User: How can a binder grip a surface that mixes exposed aromatic rings with acidic side chains and loops, all competing with water for partners? The target is HolC, the chi subunit of DNA polymerase III from Gammaproteobacteria.

Target sequence: MAKVTFYTLDEIGDDAKDQFIAQLIHQWVSQRLRVLVVANDQEQAEHYDEVLWQLPSDRFIPHNLVGEGPAQGTPVILAWQEVPTNCGHRHIILNLTAQPLPTPFRAQQIAELVPLDETLRTQAREHYRYYRQQQCQMNNVVARIETEGNHG

Starting minibinder, 91 residues: SNLRIFFEELTVEIVNGIPIYILRYRVIDLDVDDPDEGEQEVTLYIVIRDGRPKLVAIEASNDNERLKRKVVKAMKRLIDRARSIDDLKVN

Predicted structure:
């Protein structure tokens, strides 16, 4: 079964969510992991398209919206509502939707956020119960914004 | 910065009914004394969304990470100013 990591925003706050997501995606791509982000809707996917354009300002994390991109794909695909059928192999899925990812799981790793916003926090609890019922390996990690020295 | 950006080639690939514009450049960093170190090939992969160029991927040939970041920053500025593919064909 998949390894599911829940990143809690308690220490950095919800205002830092976008910065943390960009940092996380950058770290995964640096490890040569291929990433799928599943946003709740197209507007949110386009928002993270812009976030990854802006952060970091002197680098570009190759990324594309599902349906746009070179024939060989990019390290980060942004989709919405559901896991697309034609995105190739993805090592990790970041789920931003209101629903947990359905079985069968399409990646070995799943990332979920636990924001401070009560509605989103309630959704995260429901996702946690679901993945536990699917007998996934569960991990909890406190989200932190790292300085440039941590990248080595 | 002291970058000289020379547009070389545009090709277009259709993916899922959407054109992907592939622009190749030669970029020369005049602040670098060794010409072999200061030159690189850059490729932009661009889609048009809502009438604006949007970068999907960038490839830069230089092994020096600092020099790559300098070029990436310059290319991001070029794209931010562009209103069409033609605006990206600089020399």
């Amino acid at each position: 079964m998949a390894k599911v990591t829940f990143y809690t925003l308690d220490e950095i706050g919800d205002d830092a969510k976008d910065q943390f997501i960009a940092q996380l995606i950058h770290q995964w791509v640096s490890q040569r992991l291929r990433v799928l982000v599943v946003a709740n809707d197209q507007e949110q996917a386009e928002h993270y398209d812009e976030v990854l354009w802006q952060l970091p300002s002197d680098r570009f994390i190759p990324h594309n919206l599902v349906g746009e991109g070179p024939a060989q794909g990019t390290p980060v695909i942004l989709a919405w509502q559901e896991v697309p059928t034609n995105c190739g192999h993805r090592h990790i899925i970041l789920n931003l939707t209101a629903q947990p990812l359905p079985t069968p799981f399409r990646a070995q790793q799943i990332a979920e956020l636990v924001p401070l916003d009560e509605t989103l926090r309630t959704q995260a609890r429901e996702h946690y119960r679901y993945y536990r019922q699917q007998q996934c390996q569960m991990n909890n990690v406190v989200a932190r914004i790292e300085t440039e020295g941590n990248h080595g | 910065s002291n970058l000289r950006i020379f547009f070389e080639e545009l090709t277009v690939e259709i993916v899922n009914g959407i054109p992907i514009y592939i622009l190749r450049y030669r970029v020369i960093d005049l602040d670098v004394d060794d010409p072999d170190e200061g030159e690189q090939e850059v490729t932009l992969y661009i889609v048009i969304r809502d009438g604006r160029p949007k970068l999907v991927a960038i490839e830069a040939s230089n092994d020096n990470e600092r020099l790559k970041r300098k070029v990436v920053k310059a290319m991001k500025r070029l794209i931010d100013r562009a209103r069409s593919i033609d605006d990206l064909k600089v020399n």

Expert: It has to cover nonpolar surface while compensating any polar group it takes out of water. All structures and binding changes here come from computation, with none measured. Each design is made from the best so far, the incumbent, and compared with it.

User: Take the binder swaps K54M/A57E, on strand 4. K54 grazes target D49, and A57 grazes target F60, P62 and T74.

Expert: The pair is predicted to diminish binding greatly, and no reliable complex emerges. Removing a positive charge and adding a negative one may suit this acidic site poorly.

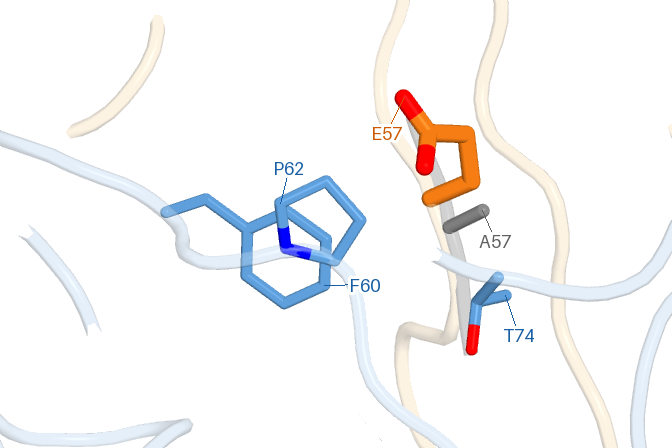
A57E beside target F60, P62 and T74, with the old side chain gray, the new one orange and target residues blue. Throughout, dashed lines are the polar contacts of just the one model drawn; the text follows the consensus of the predictions, so the two can differ.

User: What about A57L alone, replacing that same lightly touching alanine?

Expert: It is predicted to boost binding greatly and becomes the incumbent. L57 rests against target P62, P70 and Q72, while binder Y45 gains a hydrogen bond to that glutamine. Leucine probably fills nonpolar space that alanine leaves open.

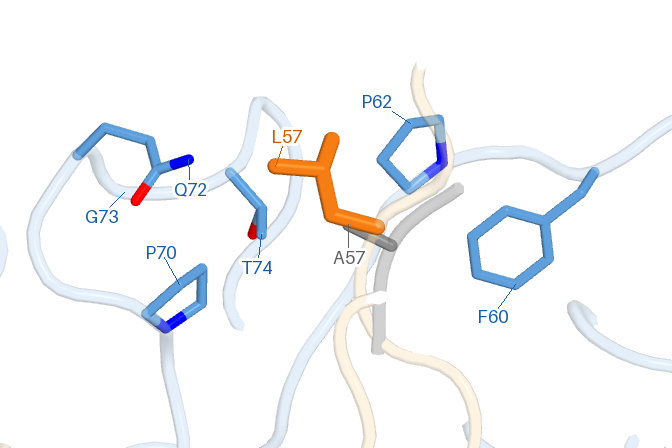
A57L among target F60, P62, P70 and Q72.

User: And E13N/V72L? E13, on strand 1, brushes target A71; V72, on the helix, lies against target R59 and F60.

Expert: This is predicted to be harmful, so the incumbent stays. N13 has no lasting contact, L72 keeps the same partners, and binder Y45 loses target Q72. Neither swap can be singled out.

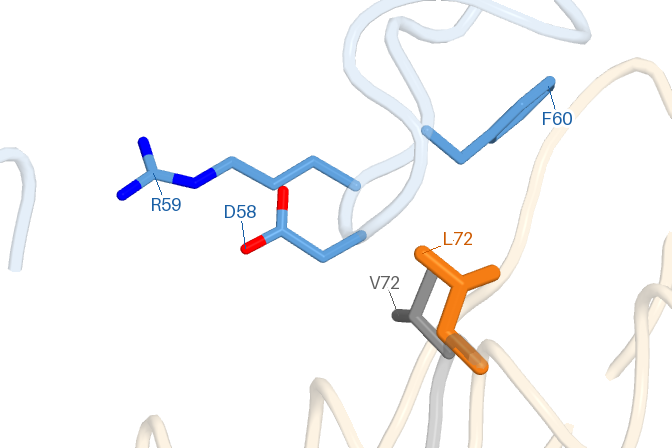
V72L near target D58, R59 and F60.

User: How does V56D/K76Q fare? On strand 4, V56 pairs its backbone with target H63 and touches N64 and P70. The helix's K76 leans on target W53 and hydrogen-bonds to the target backbone at W53, P56, S57 and R59.

Expert: It is predicted to be very harmful, leaving the binder's placement uncertain. Burying an aspartate or losing lysine's hydrogen bonds could each be responsible.

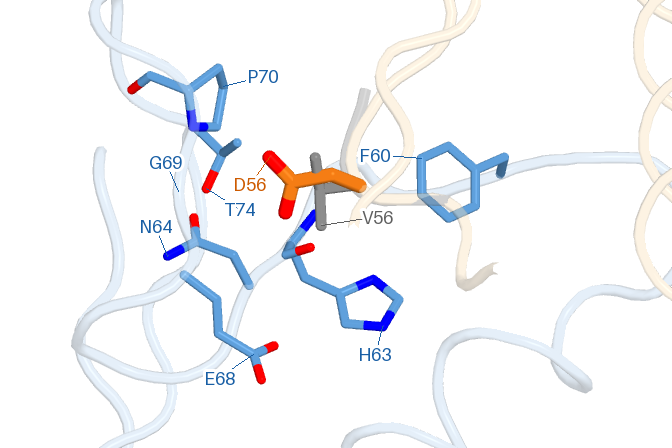
V56D with target H63, N64 and P70.

User: Consider L55V/V72M. L55, on strand 4, covers target W53 and F60, and V72 meets target R59 and F60.

Expert: Together they are predicted to be harmless but no improvement, and neither is kept. V55 still touches both rings, and M72 adds target D58 to its contacts. Both positions seem to tolerate some change in nonpolar shape.

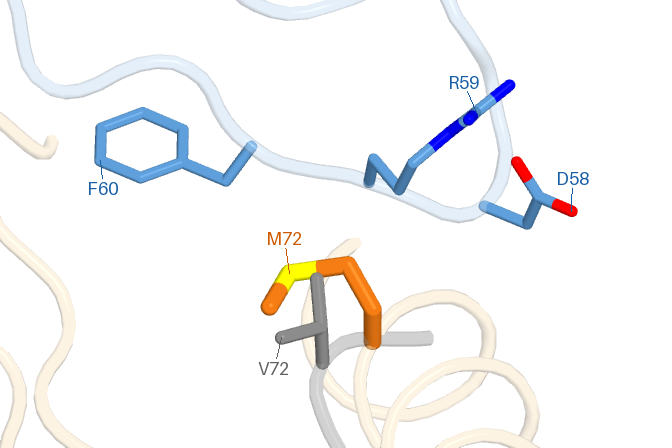
V72M alongside target D58, R59 and F60.

User: What happens with K54E/D80P? K54 now forms a salt bridge with target E50, and the helix's D80 touches and hydrogen-bonds to target W53.

Expert: These swaps are predicted to diminish binding sharply, with no dependable bound structure. Glutamate would face another acid, while proline would remove the hydrogen bond and might distort the helix.

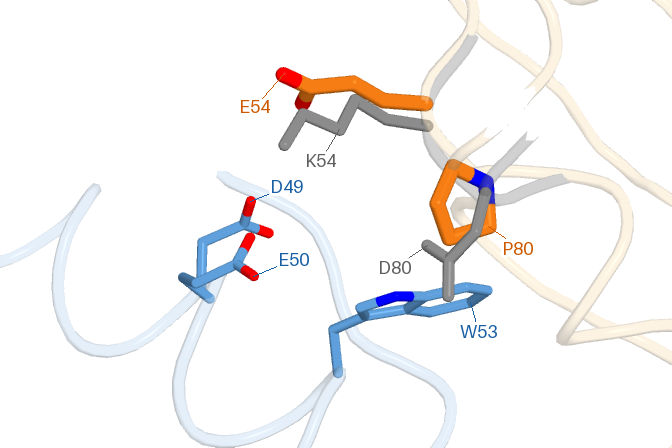
K54E/D80P with target D49, E50 and W53.

User: And R49I/I79W? On strand 3, binder R49 bridges to target D49 and E68 and touches L65. The helix's I79 sits against target W53.

Expert: The design is predicted to be very harmful and has no clear docking position. Isoleucine cannot form those salt bridges, and tryptophan may crowd the target's ring; their shares are unknown.

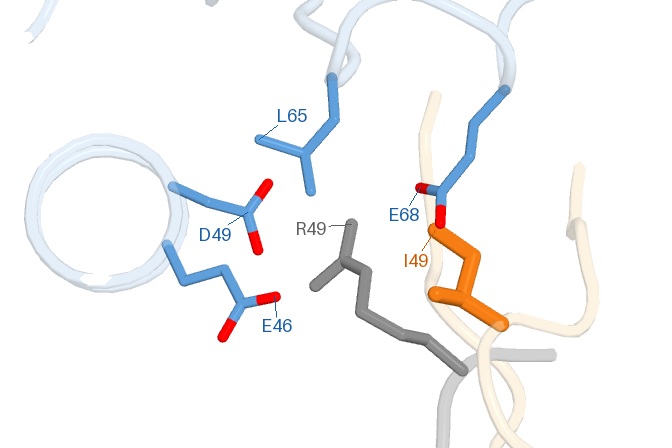
R49I amid target E46, D49, L65 and E68.

User: What of Y45I/K76E? Y45, on strand 3, hydrogen-bonds to target Q72, and K76 to the target backbone.

Expert: This is predicted to diminish binding severely, and no trustworthy arrangement appears. Backbone carbonyls that welcome lysine would likely repel glutamate, though losing tyrosine may contribute.

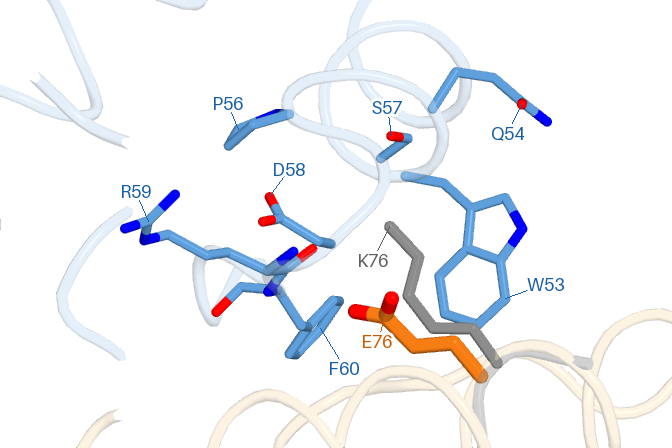
K76E by target W53, P56, S57 and R59.

User: Take I18V/K73V. I18, on strand 2, skims target G67, while the helix's K73 has no consistent partner.

Expert: The pair is predicted to be helpful, and both swaps join the incumbent. V18 still skims target G67, V73 meets target D58, and binder I20 regains target G69. Closer packing may explain it, though neither swap is isolated. Binder Y45 loses target Q72 here too, so that bond seems dispensable.

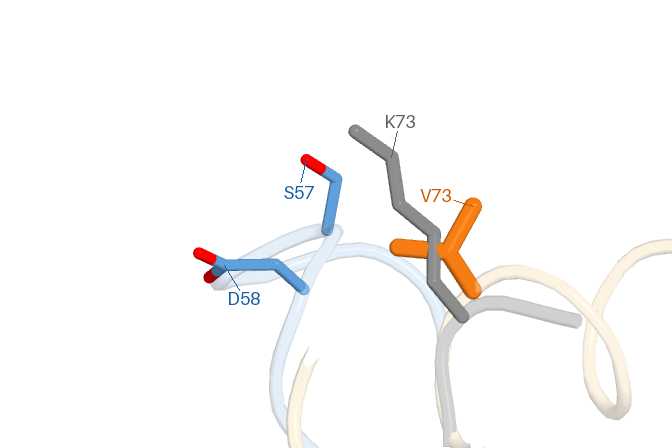
K73V next to target S57 and D58.

User: How about L55K/V73F, where L55 covers target W53 and F60, and V73 touches target D58?

Expert: That is predicted to be very harmful. The binder shifts: K55 keeps target W53 and bridges to D49 but leaves F60, and F73 finds no stable contact. The salt bridge apparently cannot repay the lost packing.

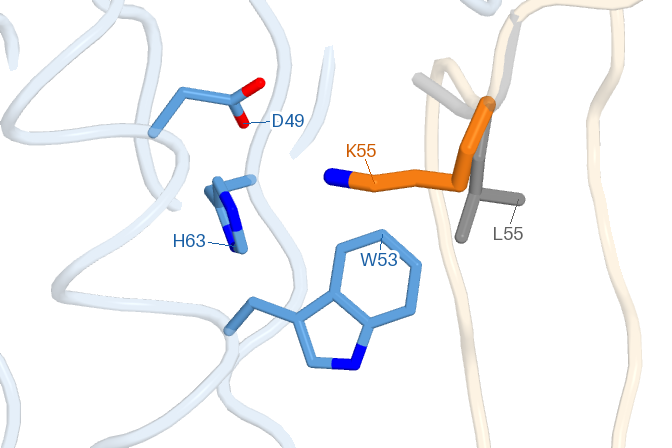
L55K with target D49, W53 and H63.

User: And E65D, at a helix position with no regular target contact?

Expert: It is predicted to be neutral and is not retained. D65 forms a salt bridge with target R59, while binder V72 loses target F60. These may cancel, or an exposed ion pair may be worth little.

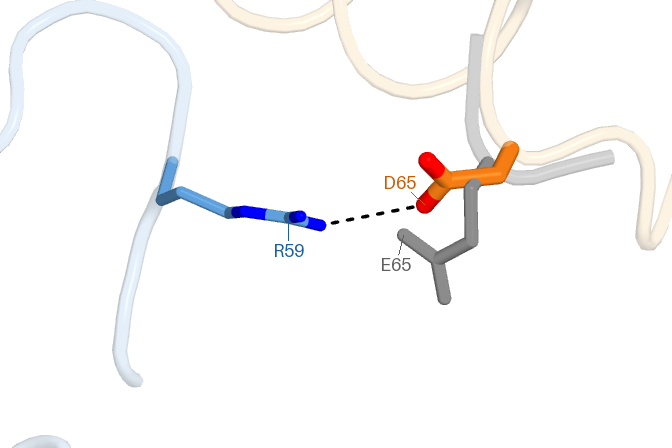
E65D beside target R59.

User: What does K76A do? In this incumbent, the lysine lies on target W53 and bonds to the backbone of target W53, P56 and R59.

Expert: On its own, it is predicted to diminish binding greatly. Alanine scarcely reaches target W53 and makes none of those bonds, and binder R69 loses its bridge to target D58. The lysine looks like an anchor.

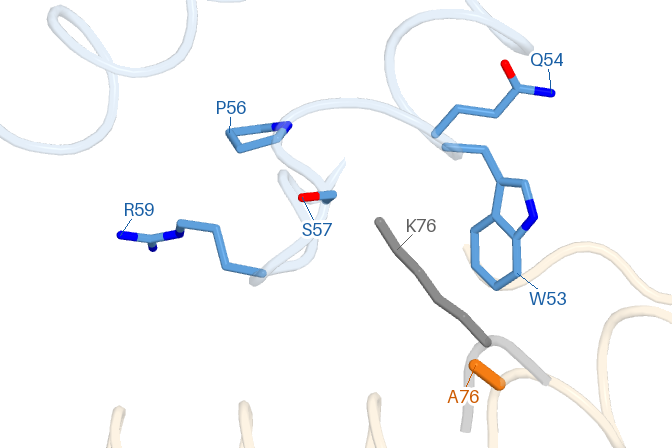
K76A near target W53, P56 and R59.

User: And K76Q, putting glutamine against that same ring and backbone?

Expert: This too is predicted to be very harmful. Q76 keeps contact with target W53, but the backbone bonds vanish. Packing thus seems insufficient: lysine's charged tip, able to donate to several carbonyls, is probably what matters.

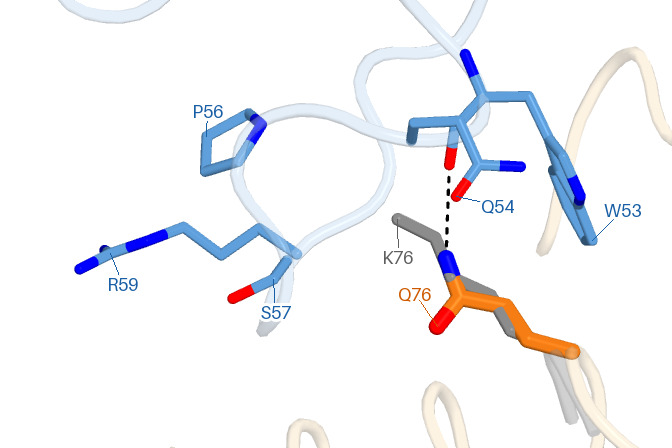
K76Q facing target W53, P56 and R59.

User: Consider R49I/K54N. R49 pairs with target D49 and E68, and K54 with target E50.

Expert: The combination is predicted to diminish binding drastically, yielding no credible complex. The likely cause is removing positive charge opposite these acids, although the two swaps cannot be separated.

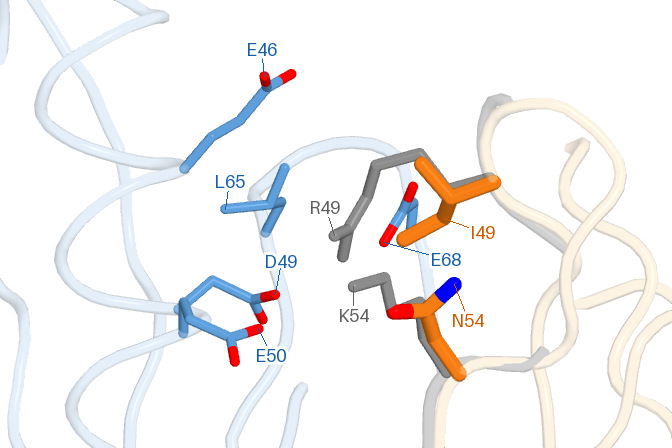
R49I/K54N with target D49, E50 and E68.

User: What about K54R alone, at the salt bridge to target E50?

Expert: It is predicted to be harmless, without a gain, so lysine stays. Arginine makes the same bridge, suggesting that charge matters more than shape here.

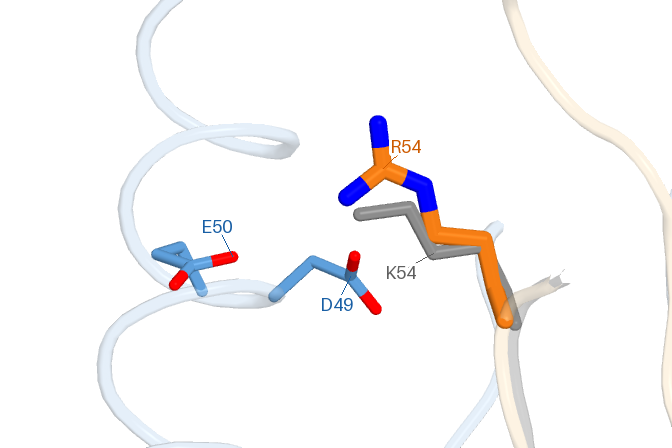
K54R opposite target D49 and E50.

User: And L55V/I58M? Both strand 4 residues touch target F60, and L55 also touches target W53.

Expert: They are predicted to boost binding, and this becomes the incumbent. Both keep their partners; binder K76 gains packing against target S57, and binder D80 loses its packing against target W53. The contacts do not clearly explain the gain. Methionine may fit better, but it is never tried alone.

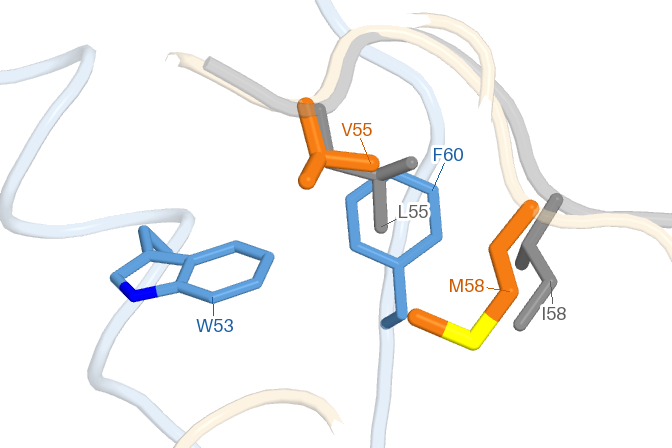
L55V/I58M against target W53 and F60.

User: How does R49Y/D80L fare? R49 bridges to target D49 and E68 and touches E46 and L65; D80 hydrogen-bonds to target W53.

Expert: It is predicted to be very harmful and is dropped. Y49 hydrogen-bonds to target E46 and touches L65 and E68, without salt bridges, while L80 only grazes target W53. Either loss of polar pairing could account for it.

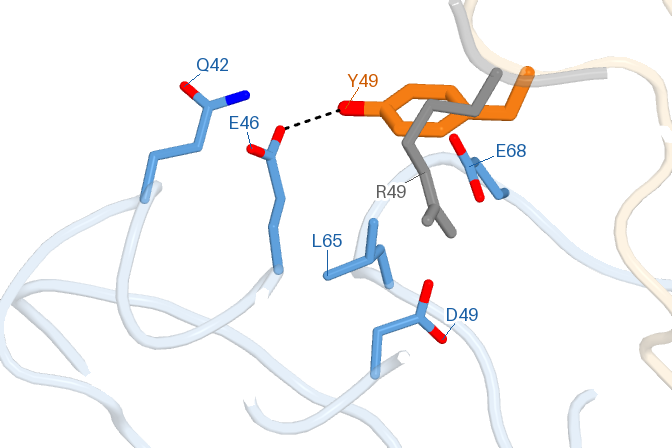
R49Y among target E46, D49, L65 and E68.

User: Which design is best overall?

Expert: The one carrying I18V/L55V/A57L/I58M/K73V, which is predicted to bind far better than the start, with a confidently modelled interface.

Its sequence: SNLRIFFEELTVEIVNGVPIYILRYRVIDLDVDDPDEGEQEVTLYIVIRDGRPKVVLMEASNDNERLKRKVVVAMKRLIDRARSIDDLKVN

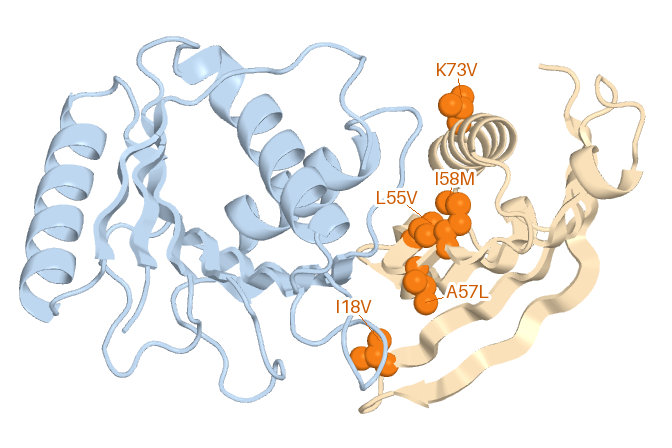
The whole final complex, with the target pale blue, the binder pale orange and side chains that differ from the start as orange spheres.

User: What does this target want from a binder?

Expert: The predictions favor a nonpolar strand 4 flanked by positive charges. Single swaps give the clearest evidence: leucine at binder position 57, against target P62, and lysine at 76, bonding to the target backbone beside W53.

Less directly, they favor arginine at binder position 49 for target D49 and E68, and lysine or arginine at 54 for target E50. Nonpolar side chains at binder positions 55, 58, 72 and 79 cover target W53 and F60. The best design also keeps binder V56 paired with the backbone of target H63, and binder D80 bonded to target W53.

The predictions argue against replacing binder K76. Paired swaps also caution against removing the positive charges at 49 and 54, putting charges at 55 to 57, or placing proline or leucine at 80. An added salt bridge does not by itself guarantee better predicted binding.